Client: A phenylalanine sits on one of the target's strands, among aliphatic side chains and close to polar loops. What do we need to read this site?

Consultant: The target is a polymer-forming protein from Fibrobacter sp. UWEL, possibly just one domain of it. All structures and binding effects here come from modelling and are not experimental findings.

Client: Here is the target: MQGDSRCKQCKIVADRIFIRERARFDQAEIVARNISIKENVSLNGIYFAQDTIEINVNNIQEKKNVFILQGHKTSDVDYIGKLSIQKLKAKDAAVLFLGDNWDETLRGIPVEISENTDITGTLVANGIVDFRGKLKGSMTVSNLSFYEGETLWRGFMRGGQIKGDTSVHVMLPDNIFFGGEPSYE

And the starting minibinder: DELFLLKITKIYDKDGRLKDVKIKQYDYDEDDGEFKENSFNDDDEEYDEDDYIFQTKNVIIRL

Predicted structure:
Amino acid sequence: MQGDSRCKQCKIVADRIFIRERARFDQAEIVARNISIKENVSLNGIYFAQDTIEINVNNIQEKKNVFILQGHKTSDVDYIGKLSIQKLKAKDAAVLFLGDNWDETLRGIPVEISENTDITGTLVANGIVDFRGKLKGSMTVSNLSFYEGETLWRGFMRGGQIKGDTSVHVMLPDNIFFGGEPSYE
Amino acid sequence: DELFLLKITKIYDKDGRLKDVKIKQYDYDEDDGEFKENSFNDDDEEYDEDDYIFQTKNVIIRL
Repeated sequence: MQGDSRCKQCKIVADRIFIRERARFDQAEIVARNISIKENVSLNGIYFAQDTIEINVNNIQEKKNVFILQGHKTSDVDYIGKLSIQKLKAKDAAVLFLGDNWDETLRGIPVEISENTDITGTLVANGIVDFRGKLKGSMTVSNLSFYEGETLWRGFMRGGQIKGDTSVHVMLPDNIFFGGEPSYE
Repeated sequence: DELFLLKITKIYDKDGRLKDVKIKQYDYDEDDGEFKENSFNDDDEEYDEDDYIFQTKNVIIRL
């Protein structure tokens, strides 16, 4: 499937999925442990990864895309989960870090969004985020942070921009509604 | 000022390995006052509750 010209209304479940070159998705659902999306792809779909998502896409994405990283705690001190956006310009995107059992004592930043990223849509993270891009829409995160050398600066954003009427919420993880039985429905 | 609901169901085998994830998106319809499903595709793969473990999370997003 990767490297193919087109995938329409399809679901792909694999261990590692690479979306590259000029791959074209239309209403796709992608489920993997690791997802890498690069180059000049045309995206429209939902992308769920257990462990990692890496996005470095050159062209503007006009259609709706939802990127979801689960992450998981492997021990009392170890966590696997990294969502890295090196470049993405998207007109309708949601970026979600579920952060299963993440807590602030864990080392590292699970969500890193570079200065070459411009998103209209939503960022929701049950965890800390190093946000250096541009966002218009909504942001709900546990905190904004970045490393300078070995020092973690909590509550700070280096170079990021929140555009227009964007809603920003900095919330403890338990204030973000996650669960099996929501009160809405 | 729009509300979106994502219903994310993770499906694990008995060994604890993640086998699948089902994602449903709901948009709030202000005219009808209710959430209506607007998912990308229909996922008709079915998993027997006796053979798999289900974990559901709901994410509510306000724009």

Consultant: That phenylalanine is target F48, with V31, I46, I68 and L98 also in the site. The binder meets the target mainly through strands 1, 2 and 4. Mutations are always in the binder, and each candidate is compared with the best design so far, the reference.

Client: What does Y12Q do, in strand 1?

Consultant: Predicted binding is stronger. The tyrosine only grazes target Q70, and the glutamine grazes target Q50. Binder R62 gains a backbone hydrogen bond to target T122, while binder K10 loses its contacts with target F48 and D100. A smaller polar residue may suit these glutamines, but the contacts give no clear explanation. Y12Q enters the reference.

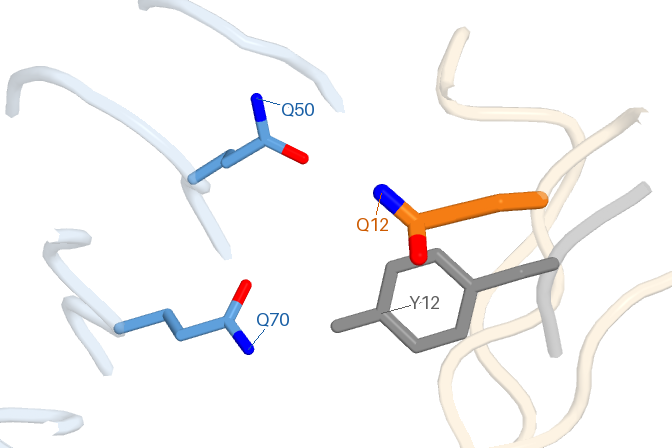
Y12Q beside target Q50 and Q70, with the old side chain gray, the new one orange and target residues blue. The close-ups each come from a single predicted structure, whose polar contacts are dashed; only those that persist from model to model count as bonds in the text.

Client: And L6H+Q25S, in strands 1 and 2?

Consultant: The pair is predicted to be severely damaging, and the binder can no longer be placed reliably. In the reference, L6 lightly touches target V66, I68 and L96, and Q25 brushes target I46 and K64. A polar histidine may suit that oily surface poorly, but neither mutation can be blamed alone.

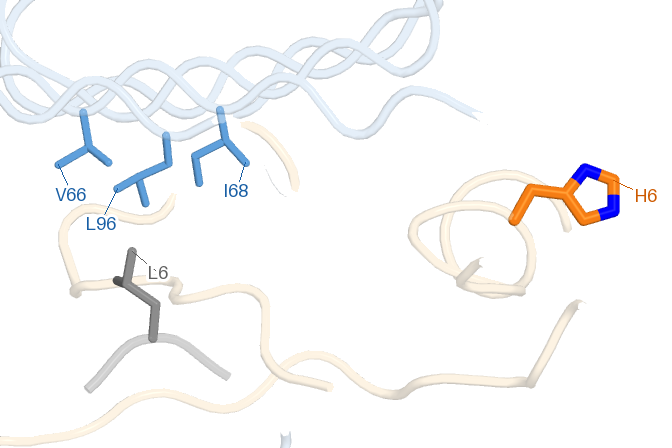
L6H, overlaid on the reference pose, with target V66, I68 and L96.

Client: How does K57Q fare, in strand 4?

Consultant: Predicted binding is essentially unchanged. A salt bridge to target D100 gives way to faint contacts with target Q70, L98 and G179, so that charge pair seems dispensable. The reference stays.

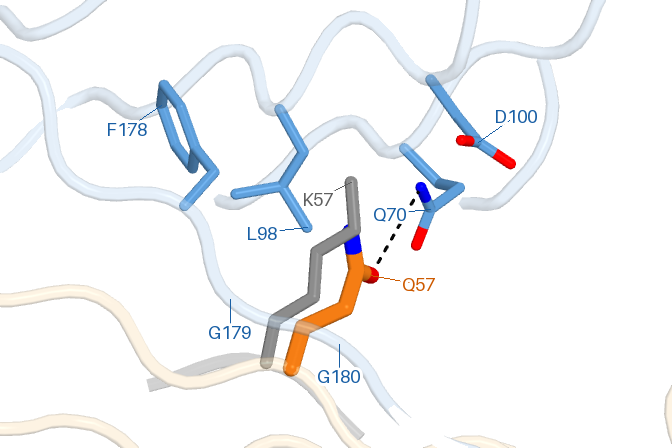
K57Q with target Q70, L98, D100 and F178 to G180.

Client: What about Q55K, on the same strand?

Consultant: It is predicted to be tolerated, without a gain, and is not kept. The glutamine hardly reaches target Q70 and the lysine finds no lasting partner, so little appears to be at stake.

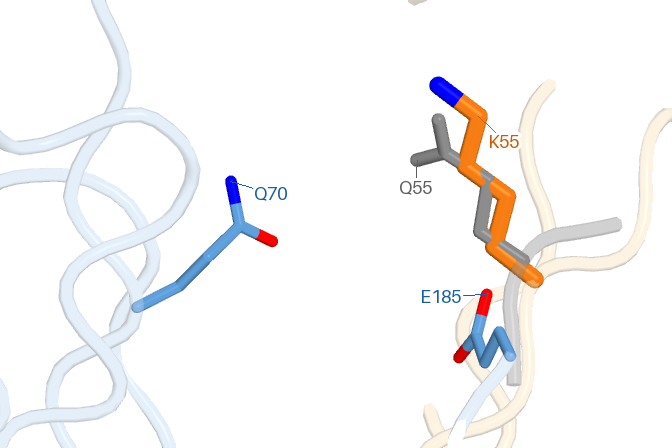
Q55K with target Q70 and E185.

Client: And R62Y, further along strand 4?

Consultant: Predicted binding is much weaker, with no dependable pose. R62 hydrogen-bonds to target T122 through its backbone, which tyrosine could also do, so that contact does not explain the loss.

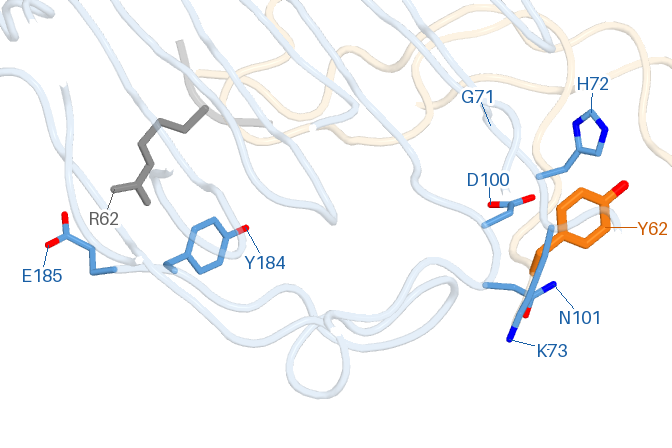
R62Y, overlaid on the reference pose, with target residues including H72, D100 and Y184.

Client: What happens with I8L+E37L, in strands 1 and 3?

Consultant: Predicted binding is greatly improved. I8 rests against target F48, I68 and L98, and leucine keeps F48 and I68. Position 37 has no persistent target contact either way. Binder L6 now packs against target I46, and binder L18 against target A32. Leucine's different branching might seat strand 1 better, but the credit belongs to the pair, and both are carried forward.

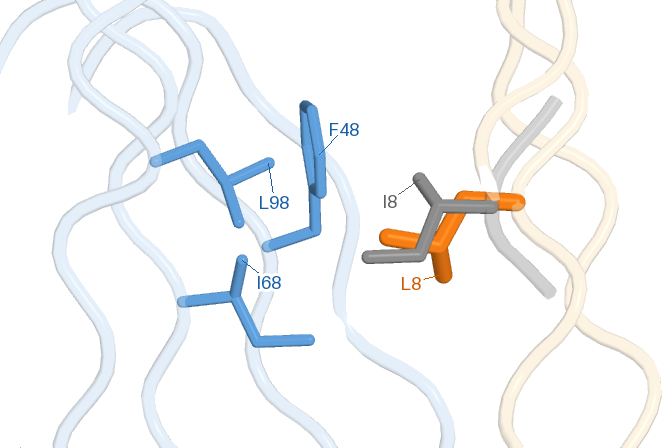
I8L with target F48, I68 and L98.

Client: How about Q12S+K57L?

Consultant: Predicted binding stays about level, although the pose moves. Serine drops the faint contact with target Q50. Leucine gives up the salt bridge to target D100, keeps target L98 and adds target I176, F177 and F178. Binder N41 also picks up target Q9 and C10. Gains and losses may cancel, and neither mutation is kept.

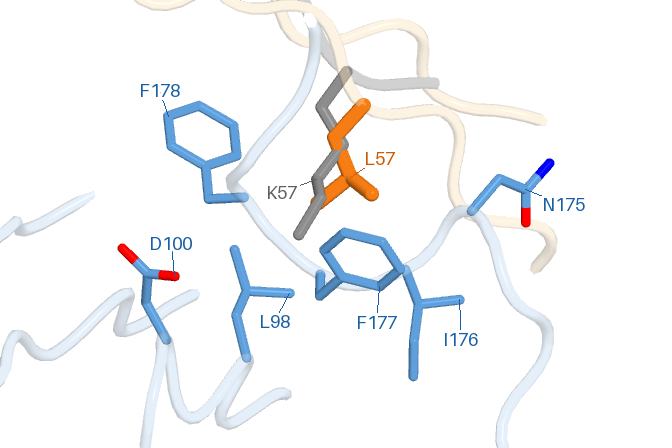
K57L with target L98, D100 and N175 to F178.

Client: What does K10R bring to strand 1?

Consultant: It is predicted to be advantageous. The lysine packs against and hydrogen-bonds to target Q70, whereas arginine lies against target F48 and forms a salt bridge with target D100. Binder Q12 takes over the bond to Q70, and the backbone of binder G16 bonds to target Q50. Arginine's reach and flat, charged tip plausibly let it serve both ring and acid. This becomes the reference.

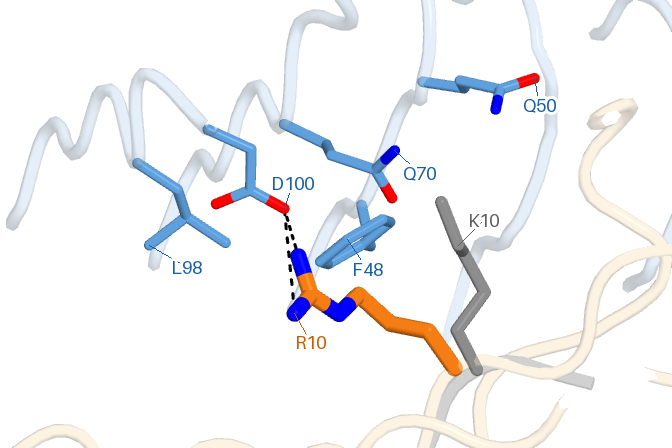
K10R with target F48, Q50, Q70, L98 and D100.

Client: And the charge reversal E34K, in strand 3?

Consultant: Predicted binding is about the same. The glutamate has no stable partner, while the lysine pairs with target E185. Binder K7 also pairs with target E181, and binder N58 bonds to target F178, but binder D20 loses target V13. Exposed salt bridges compete with water, which may be why they add so little. The reference stands.

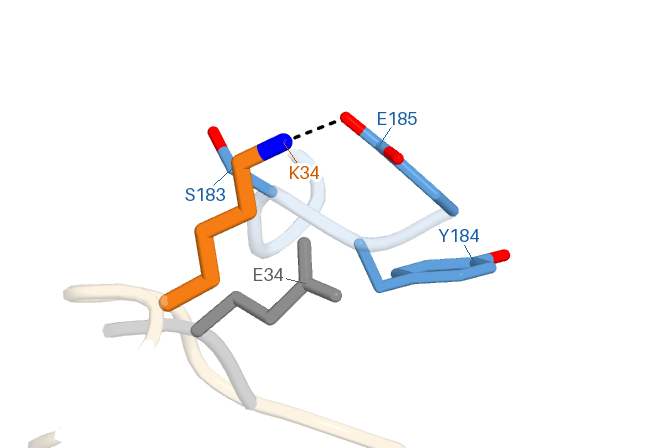
E34K with target S183, Y184 and E185.

Client: What about the opposite reversal, K7E, in strand 1?

Consultant: It is predicted to be tolerated, with no benefit, and is left out. Neither side chain holds a target contact in this comparison, which probably explains the indifference.

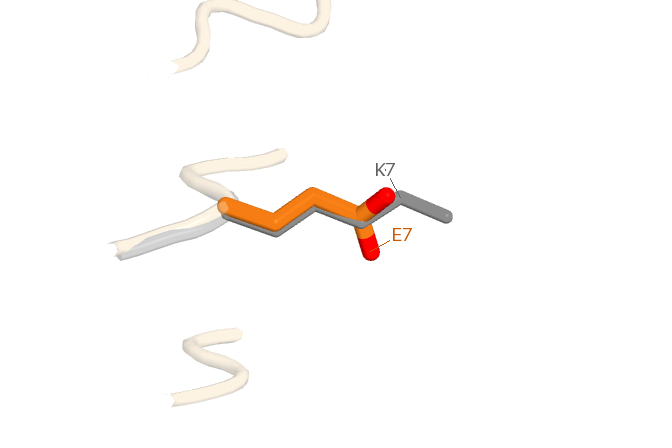
K7E, with no target residue near enough to draw.

Client: How does V21F do, in strand 2?

Consultant: Predicted binding is sharply reduced, and no trustworthy pose emerges. V21 nestles against target V31 and F48 while its backbone hydrogen-bonds to target K11. With the backbone held so close, there is probably no room for an aromatic ring.

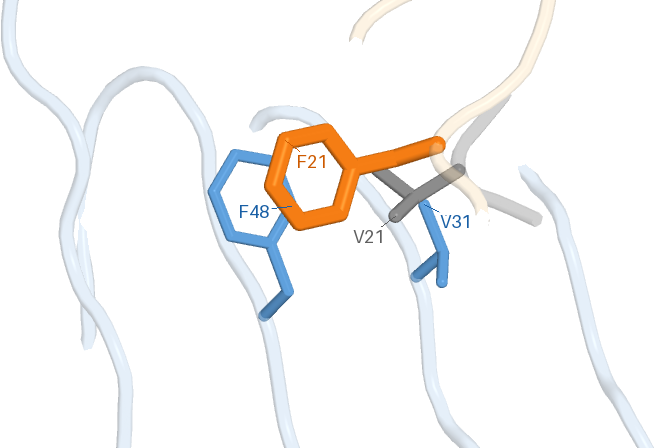
V21F with target V31 and F48.

Client: What does K57Q do on the current reference?

Consultant: Again, predicted binding is effectively unchanged. Here the lysine just skims target L98, and glutamine packs against it more fully, while binder L8 loses target I68. Position 57 looks permissive, and the lysine stays.

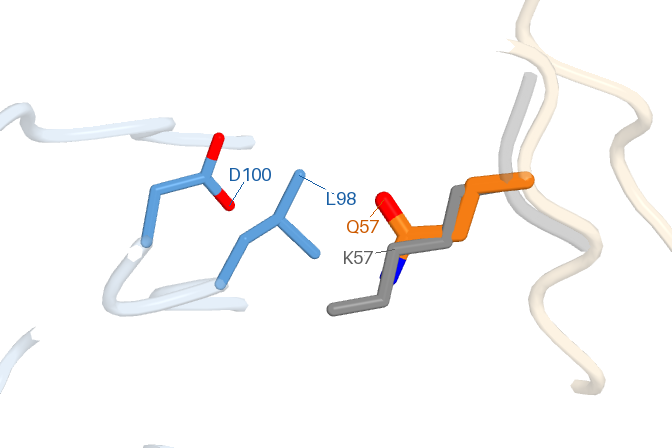
K57Q with target L98 and D100.

Client: And R17K, in the loop after strand 1?

Consultant: Predicted binding hardly moves. Both side chains lie against target R33, so the meeting of positive charges persists. New contacts from binder V59 and I60 to target F178 bring no evident benefit, and the arginine remains.

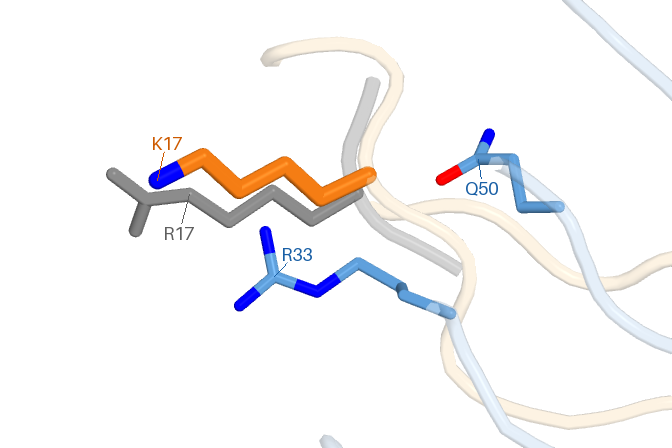
R17K with target R33 and Q50.

Client: What comes of I23R, in strand 2?

Consultant: It is predicted to be highly damaging, leaving the binder's placement uncertain. I23 packs against target E29 and I46. Although E29 offers an opposite charge, a long, charged arginine probably cannot replace compact hydrophobic packing on I46.

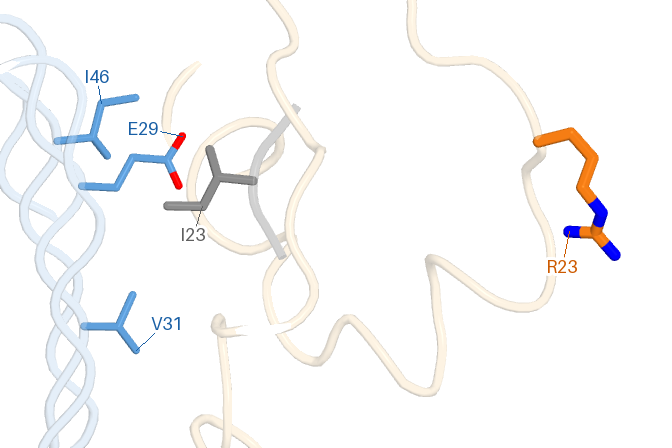
I23R, overlaid on the reference pose, with target E29, V31 and I46.

Client: How about R10H?

Consultant: Predicted binding is weaker. Histidine still touches target F48 and adds target Q70, but the salt bridge to target D100 disappears. Binder Q12 also loses its bond to Q70, and binder L63 its contact with target D92. A shorter, mostly neutral side chain seems unable to support arginine's network, so R10 stays.

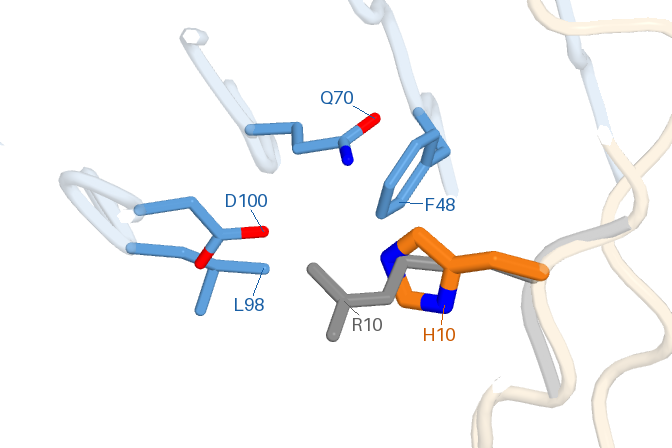
R10H with target F48, Q70, L98 and D100.

Client: And R62Y on the current reference?

Consultant: This time it is predicted to be tolerated, though it offers no gain and is not adopted. The backbone bond to target T122 fades to a light touch. The mutations accepted since its earlier test may anchor the binder well enough to absorb the change, but that is an inference.

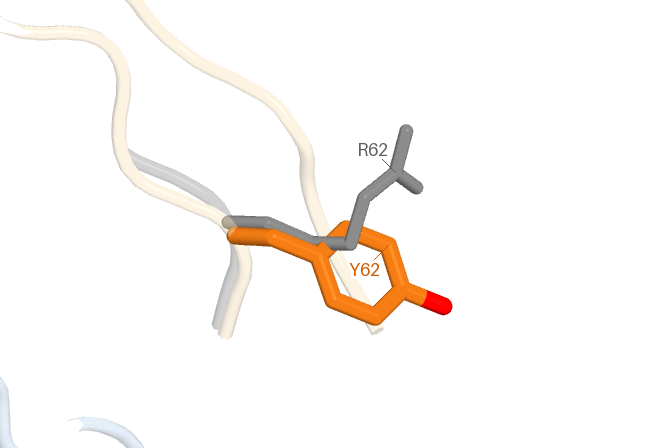
R62Y, with no target residue within drawing range.

Client: Which design comes out best overall?

Consultant: The one carrying I8L+K10R+Y12Q+E37L, with far stronger predicted binding than the start and a confidently modelled interface.

Its sequence is: DELFLLKLTRIQDKDGRLKDVKIKQYDYDEDDGEFKLNSFNDDDEEYDEDDYIFQTKNVIIRL

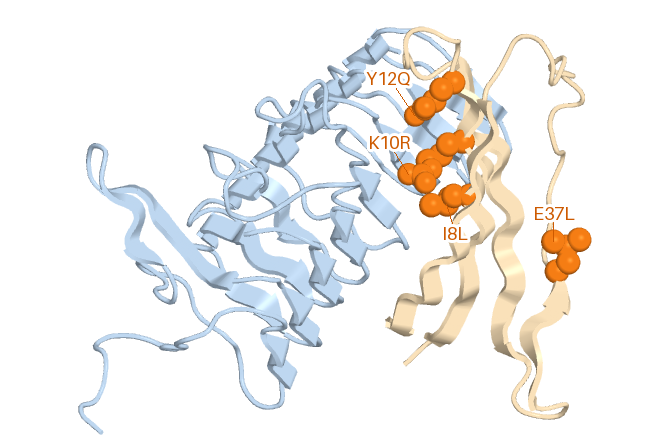
The final complex, with the target pale blue, the binder pale orange and side chains that differ from the start as orange spheres.

Client: So what does this target want from a binder?

Consultant: The predictions favor a closely fitted hydrophobic middle. Binder L6, L8, V21 and I23 cover target V31, I46, F48 and I68, with leucine at 8 supported only jointly with E37L. Binder V59, I61 and L63 extend the packing toward target V66, L96 and A94, though none is varied here.

Around that, they favor arginine at binder position 10, spanning target F48 and D100, and glutamine over tyrosine at 12, near target Q70. Target K11 pairs with binder D20 and D43 and with the backbone of V21.

They argue against a bulky ring at binder position 21, arginine at 23, histidine at 10, and L6H+Q25S together. Tyrosine at 62 depends on the rest of the design, while the mutations tried at 7, 17, 34, 55 and 57 make little predicted difference.